Reshaping a nanobody against a putative phage tail assembly chaperone

The starting design was a 120-residue nanobody, modelled against a putative phage tail assembly chaperone from Victivallis, or possibly one domain of it. It sat across a target loop and the neighbouring helices.

Target sequence: MDNHKEITLIAGDKELKFNVGISEYNRYLDEMTMTDKVVPAENFLRRTLADKAQKPLLDELCNAGLTLELAGSVIQEFRPQVTITVKK

Starting nanobody: QVKLQQSGGGLVQPGGSLRLSCAASESIAGFLLVGWYRQAPGNQRELVATISSRGKIEYADSVKGRFTISRDNAKNTVYLQMNNLEPGDTAVYYCNLYIFKPYEGFQDYWGQGTQVTVSS

A model of the two together, with the target as the first chain:
Amino acid sequence: MDNHKEITLIAGDKELKFNVGISEYNRYLDEMTMTDKVVPAENFLRRTLADKAQKPLLDELCNAGLTLELAGSVIQEFRPQVTITVKK
Amino acid sequence: QVKLQQSGGGLVQPGGSLRLSCAASESIAGFLLVGWYRQAPGNQRELVATISSRGKIEYADSVKGRFTISRDNAKNTVYLQMNNLEPGDTAVYYCNLYIFKPYEGFQDYWGQGTQVTVSS
């Protein structure tokens, strides 16, 4: 519960929310293959969708070819954005 | 813009060995998938071997036990060790890198191709 981050995307005039933790992220990474990148992304988005009532909207956007854009946007906000530098 | 530079191909007799290299111009530490494809004349490009970011390795059935994929993150290089080569392995071999880059999204990069010819 405390290891999840809520991520909100704006798609046109609609809002989608996703609850993402490290286990969902790692499962997505494990499901990717060189020949199958879209279905793992769809599964990731469906598993992390915060409001199940929005499933038809998510499906509409995925059917419109936006699956990887949506998954990429969620990952962009989920991944730690810590700049690591070496002090001299 | 990641560039992939391939090397290591050539002509070899059946039963011989070759090691293909694919050097990236940037770090591959953030990669999602790396792998090797091959394409023989008149055929579609086929998957040969892959490594995932979490270390899962898969091989095409036709090369299992003979080919080994590996990587060296310090050198930003992916390798394909090809042993016990057969005439059916003759093809152009391509390396492929699938990576997520912050603010650019998913990126799919291909090497220039390396000819491997197995002939007596």

Numbering here is sequential along each chain and follows no antibody scheme. In the target loop, Met34 was surrounded by the binder's Leu33, Tyr37, Leu47, Thr50 and Asn96. Two salt bridges flanked that loop, from binder Arg54 to target Asp30 and from binder Asp108 to target Lys37. The binder's third binding loop, CDR3, laid Phe100, Tyr103 and Phe106 along the target's helical stretch from Leu68 to Arg79.

All structures and binding effects described here were computed, and none is an experimental finding. A script made each variant from the template, meaning the best design so far, and substitutions were carried forward only when a variant became the new template.

The first variant put aspartate in place of Ser53, which grazed target Leu29, and arginine in place of Tyr103, which lay against target Gln76 and made a backbone hydrogen bond to it. The computed call was that binding was down. No reliable bound arrangement emerged, so contacts could not show whether either new charge was responsible.

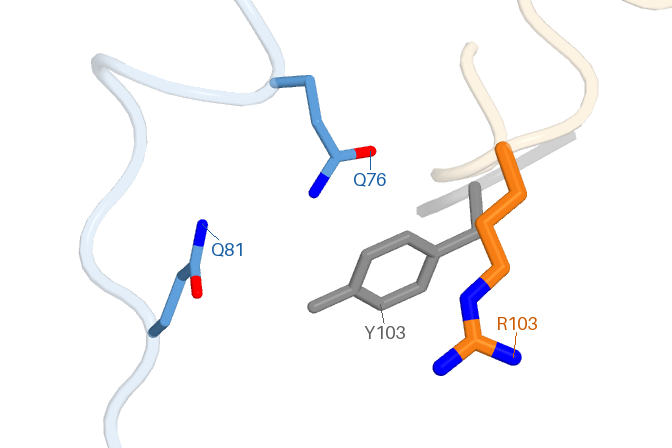
Arginine (orange) in place of Tyr103 (gray), overlaid on the template's pose near target Gln76 and Gln81 (blue). Dashes in these pictures mark polar contacts in a single prediction; only those that persist from model to model count as bonds in the text.

Next came valine in place of Thr50, which touched target Met34, and alanine in place of Asp108, the partner of target Lys37. The pair weakened predicted binding, and the nanobody's placement became uncertain. Alanine cannot form a salt bridge, which offered one explanation, although losing the threonine hydroxyl may also have mattered.

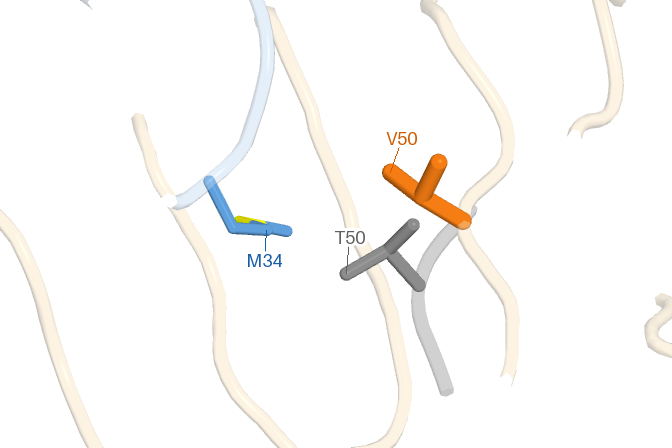
Valine in place of Thr50, beside target Met34.

Glutamate in place of Tyr98, which rested on target Lys37, was paired with leucine in place of Pro102, which brushed target Gln76. With these substitutions, predicted affinity fell sharply, and the complex could not be modelled with confidence. Glutamate can pair with lysine, but any such attraction may have been a poor exchange for a broad aromatic surface.

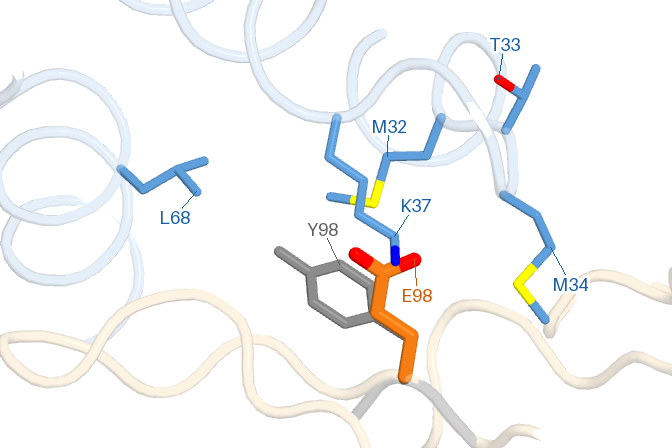
Glutamate in place of Tyr98, overlaid on the template's pose near target Met32, Met34 and Lys37.

Another variant carried aspartate in place of Asn96, a neighbour of target Met34, and glycine in place of Tyr103, which leaned on target Gln76. Recognition of the target was predicted to improve, and this became the template. Asp96 still met target Met34, while Gly103 only skimmed Gln76. Binder Tyr98 gained contact with target Met32, and binder Tyr37 lost its contact with Met34. Glycine's flexibility may have let CDR3 settle differently, but neither substitution was tested alone.

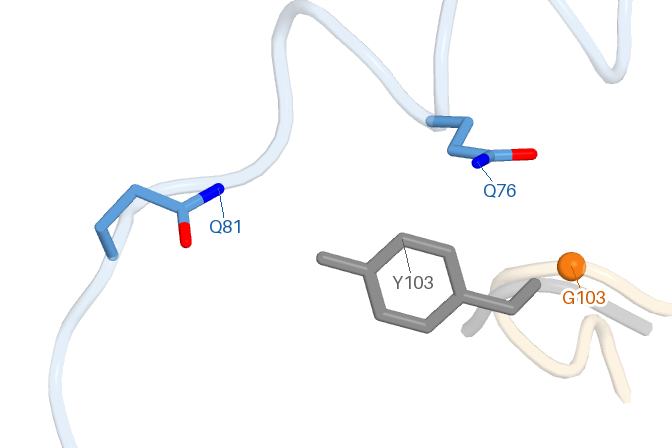
Glycine in place of Tyr103, near target Gln76 and Gln81.

Threonine was then tried in place of Tyr98, now touching target Met32 and Lys37, with alanine in place of Pro102, still at the edge of target Gln76. The prediction put binding far down, with no dependable placement. Both replacements for Tyr98 had removed its ring, suggesting that the ring mattered, though both variants had also changed Pro102.

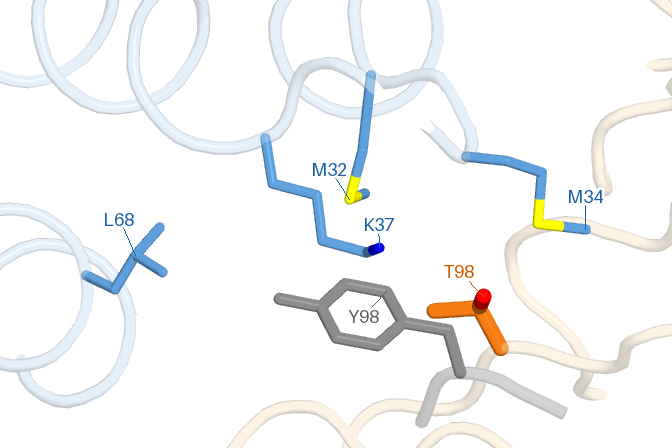
Threonine in place of Tyr98, among target Met32, Met34, Lys37 and Leu68.

In CDR1, glycine went in place of Leu33, which contacted target Met32, Thr33 and Met34, and methionine in place of Val34, which scarcely reached target Met34. The pair improved predicted binding and entered the template. Both new residues touched the target only lightly, but in the binder's CDR2, Lys56 now met target Thr33 and Glu58 hydrogen-bonded to target Thr35. Binder Leu47 and Arg54 lost their packing against target Met34 and Asn26, respectively. Removing leucine's bulk plausibly let the target loop settle closer to CDR2.

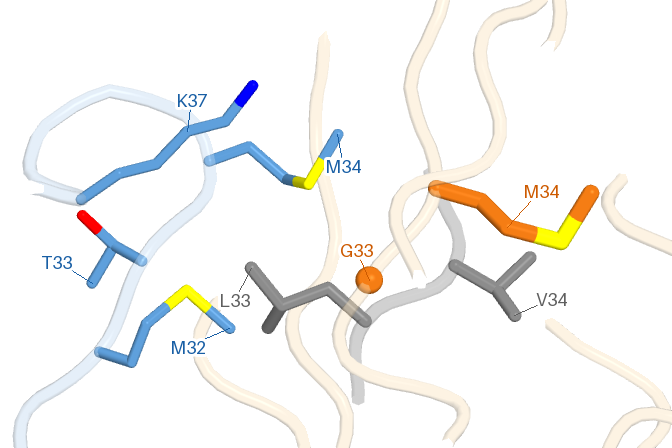
Glycine and methionine in place of binder Leu33 and Val34, facing target Met32, Thr33 and Met34.

Isoleucine in place of Phe31, which had no lasting target contact, came with valine in place of Gly33, which lightly touched target Met32 and Met34. Modelled affinity fell steeply, and no clear binding position was found. A branched side chain at 33 may have refilled the space that glycine had opened, though Phe31 could also have supported CDR1's shape.

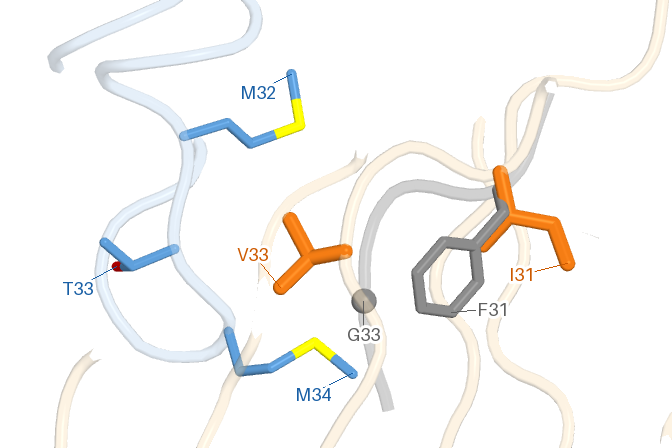
Valine in place of Gly33 and isoleucine in place of Phe31, with target Met32, Thr33 and Met34.

The next variant had tyrosine in place of Arg54 and leucine in place of Phe106. The arginine had hydrogen-bonded to target Asn26, touched Leu29 and paired with Asp30, while the phenylalanine had covered target Tyr28, Leu68, Ala71 and Gly72. Recognition was expected to deteriorate badly. The bound geometry was unresolved, but losing a positive charge at one site and a flat ring at the other could each have contributed.

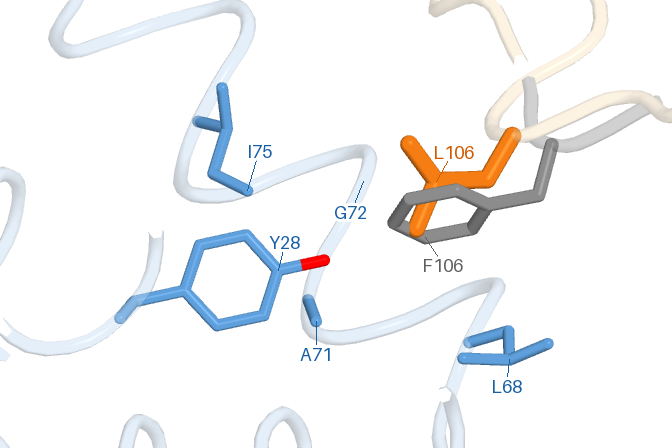
Leucine in place of Phe106, near target Tyr28, Leu68, Ala71, Gly72 and Ile75.

Leucine in place of the binder's Met34, which just reached the target's Met34, accompanied proline in place of Glu58, the hydrogen-bond partner of target Thr35. Here the computed call was binding sharply down, without a trustworthy model of the complex. Proline lacks a polar side chain and restricts the backbone, so it may have cost both that bond and the local shape.

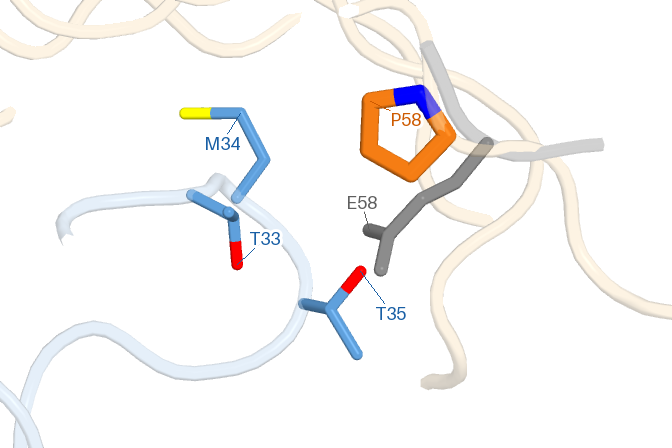
Proline in place of Glu58, beside target Thr33, Met34 and Thr35.

Alanine then went in place of Gly35, which grazed target Met34, and methionine in place of Arg54, which engaged target Asn26, Leu29 and Asp30. Together they weakened modelled binding. Ala35 made fuller contact with target Met34, but Met54 kept only Leu29, and binder Lys56 and Glu58 lost packing against the target loop. The missing salt bridge and hydrogen bond probably outweighed the added nonpolar contact.

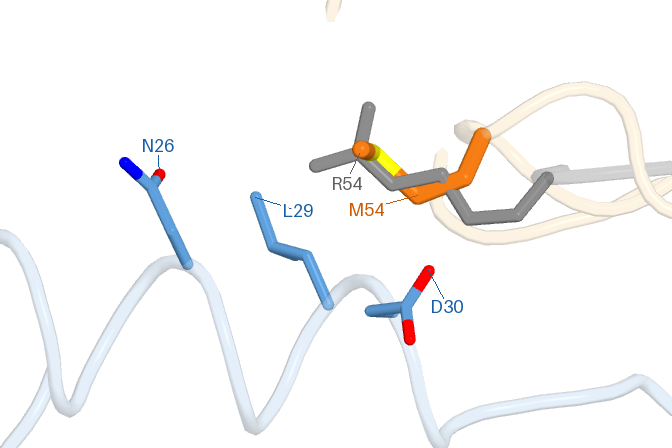
Methionine in place of Arg54, facing target Asn26, Leu29 and Asp30.

Asparagine in place of Lys56, which touched target Thr33 and bonded to the backbone of Asp30, was combined with tyrosine in place of Phe106, the ring over target Tyr28, Leu68, Ala71 and Gly72. Predicted affinity fell a long way. Yet Asn56 added a hydrogen bond to the backbone of target Met32, and Tyr106 formed one to Tyr28, while packing against only Leu68 and Gly72. Polar groups must shed water to enter an interface, and the new bonds may not have repaid that cost.

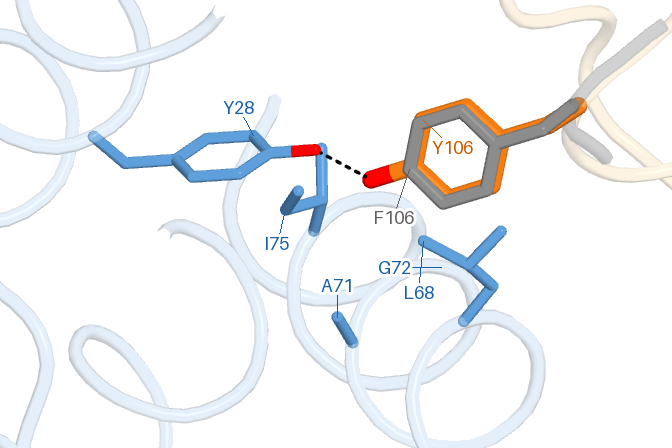
Tyrosine in place of Phe106, near target Tyr28, Leu68, Ala71 and Gly72.

Leucine in place of binder Met34, marginally in contact with target Met34, appeared again, now with lysine in place of Glu58, which bonded to target Thr35. Recognition was predicted to deteriorate greatly, and the nanobody had no well-defined position. Lysine's charged tip cannot accept a hydrogen bond as glutamate's can, but the leucine shared with the earlier proline variant was also a suspect.

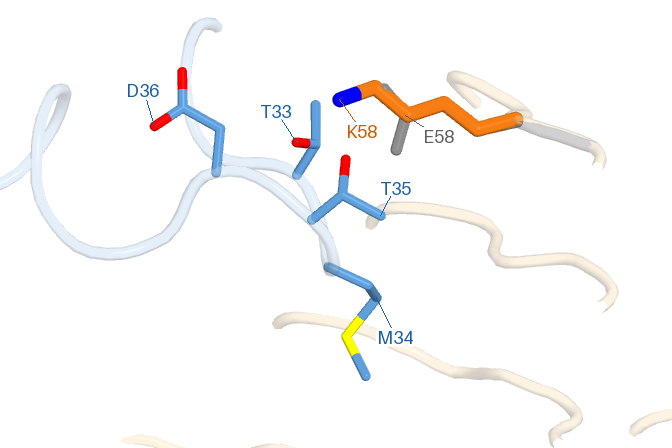
Lysine in place of Glu58, overlaid on the template's pose near target Thr33, Thr35 and Asp36.

Another pairing put glutamine in place of Glu58, at target Thr35, and threonine in place of Phe106, on the patch around target Leu68. The forecast was binding far down, again without a convincing bound model. Glutamine can still form hydrogen bonds, so the small, polar threonine seemed the likelier cause, although the lost negative charge could not be excluded.

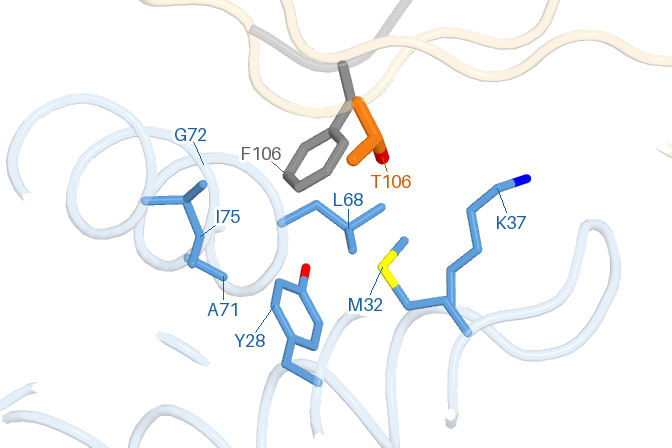
Threonine in place of Phe106, with target Tyr28, Leu68, Ala71, Gly72 and Ile75.

Within CDR3, valine went in place of Phe100, which spanned target Gly72, Ile75, Gln76 and Arg79, and methionine in place of Pro102, which brushed Gln76. These substitutions improved predicted binding, giving a new template. Val100 retained target Ile75 and Gln76, Met102 lay against Gln76 and Glu77, and the backbones of binder Glu104 and Gly105 gained hydrogen bonds to Gln76. Less bulk and the release of proline's constraint may together have let the loop wrap around that glutamine.

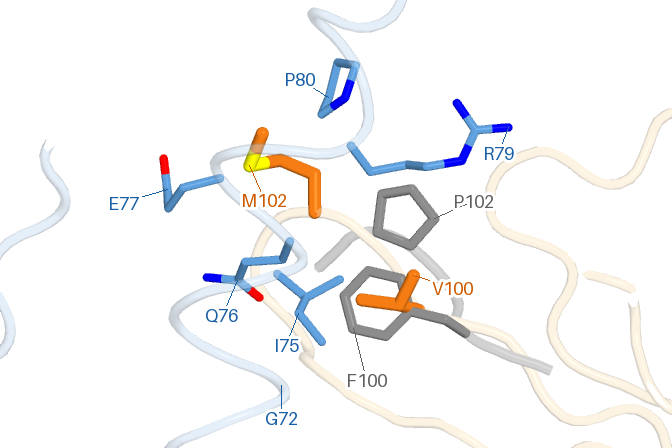
Valine in place of Phe100 and methionine in place of Pro102, along target Ile75, Gln76, Glu77 and Arg79.

Two original residues then returned: proline in place of Met102, which contacted target Gln76 and Glu77, and tyrosine in place of Gly103, whose backbone now bonded to Gln76. Computed affinity fell. Tyr103 preserved the backbone bond, but Pro102 hardly reached Gln76 and missed Glu77. Lost methionine contacts or a stiffer loop could have explained the decline.

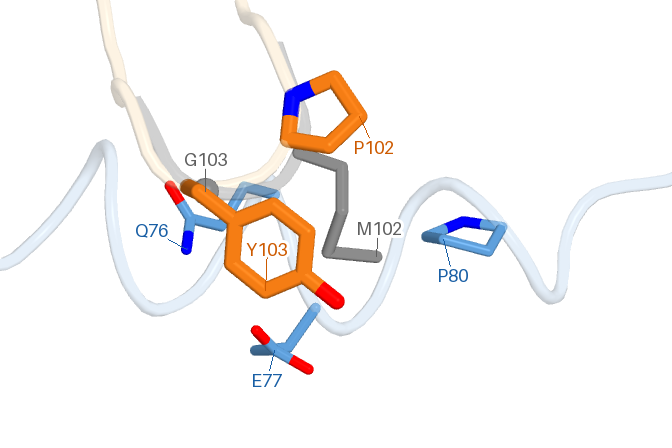
Proline in place of Met102 and tyrosine in place of Gly103, near target Gln76, Glu77 and Pro80.

Phenylalanine in place of Gly30, which skimmed target Arg79, was joined by aspartate in place of Glu104, whose backbone bonded to target Gln76. Recognition was expected to deteriorate markedly. Phe30 rested on Arg79, but Asp104 had no persistent contact, and binder Lys56 and Met102 lost their packing against target Thr33 and Glu77, respectively. Either substitution may have shifted the fit enough to disturb contacts elsewhere.

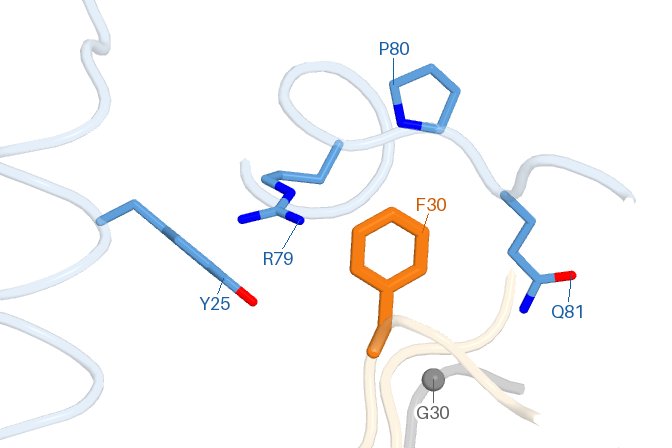
Phenylalanine in place of Gly30, near target Tyr25, Arg79, Pro80 and Gln81.

Leucine was restored in place of Gly33, which grazed target Met34, along with proline in place of Met102, which lay on target Gln76 and Glu77. The pair greatly weakened predicted binding. Leu33 regained target Met32, Thr33 and Met34, and other starting contacts returned, but Pro102 made only glancing contact. Binder Lys56 and Glu58 came away from target Thr33, and the bond to Thr35 disappeared, supporting the idea that bulk at 33 kept this part of CDR2 from the target loop.

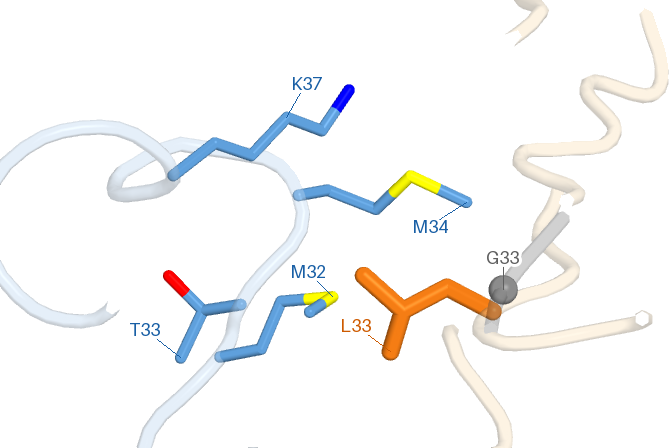
Leucine in place of Gly33, facing target Met32, Thr33, Met34 and Lys37.

Phenylalanine in place of Leu32, which touched target Met32, was tested with tyrosine in place of Glu58, which contacted target Thr33 and Thr35. Modelled affinity fell heavily, leaving the binding position in doubt. Either ring may have been too large for its site, but there were no reliable contacts to confirm this.

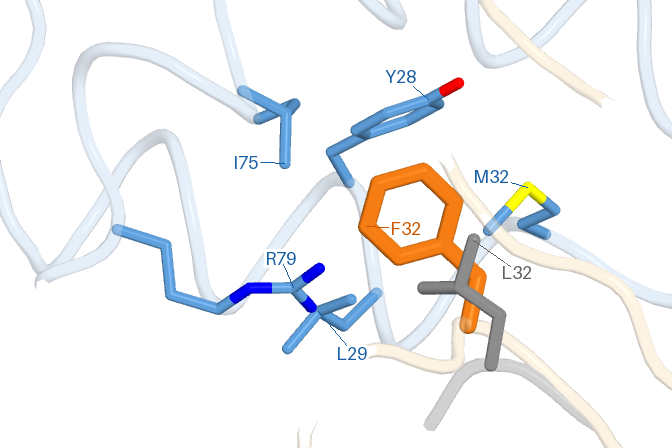
Phenylalanine in place of Leu32, among target Tyr28, Leu29, Met32 and Ile75.

The best design overall was the template carrying Gly33, Met34, Asp96, Val100, Met102 and Gly103. It was predicted to bind far better than the starting nanobody, and its interface was modelled with confidence.

Final nanobody: QVKLQQSGGGLVQPGGSLRLSCAASESIAGFLGMGWYRQAPGNQRELVATISSRGKIEYADSVKGRFTISRDNAKNTVYLQMNNLEPGDTAVYYCDLYIVKMGEGFQDYWGQGTQVTVSS

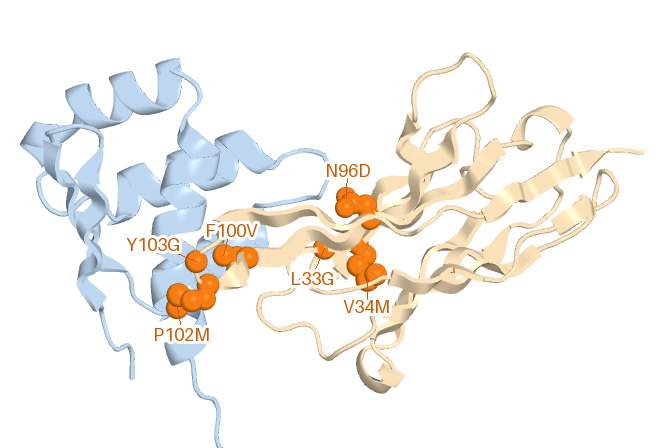
The final complex, with the target pale blue, the binder pale orange and the side chains that differ from the start as orange spheres.

Because substitutions came in pairs, the preferences at single positions remained inferences. Around the target's Met32 and Met34, the predictions favored packing from binder Leu32, Thr50 and an aromatic Tyr98, with glycine leaving room at 33. They also favored specific polar partners nearby: binder Arg54 for target Asn26 and Asp30, binder Lys56 for the Asp30 backbone, binder Glu58 for target Thr35, and binder Asp108 for target Lys37.

Along the target's helical surface, the predictions favored phenylalanine at binder position 106, a compact valine at 100, methionine at 102, and a flexible stretch from 103 to 105 offering its backbone to target Gln76. They went against variants that refilled position 33, removed the ring at 98, made 106 smaller or more polar, or replaced those charged partners. Extra contacts alone were no guarantee, and the favored designs gave up some bulky side chains while bringing more of CDR2 and the CDR3 backbone onto the target.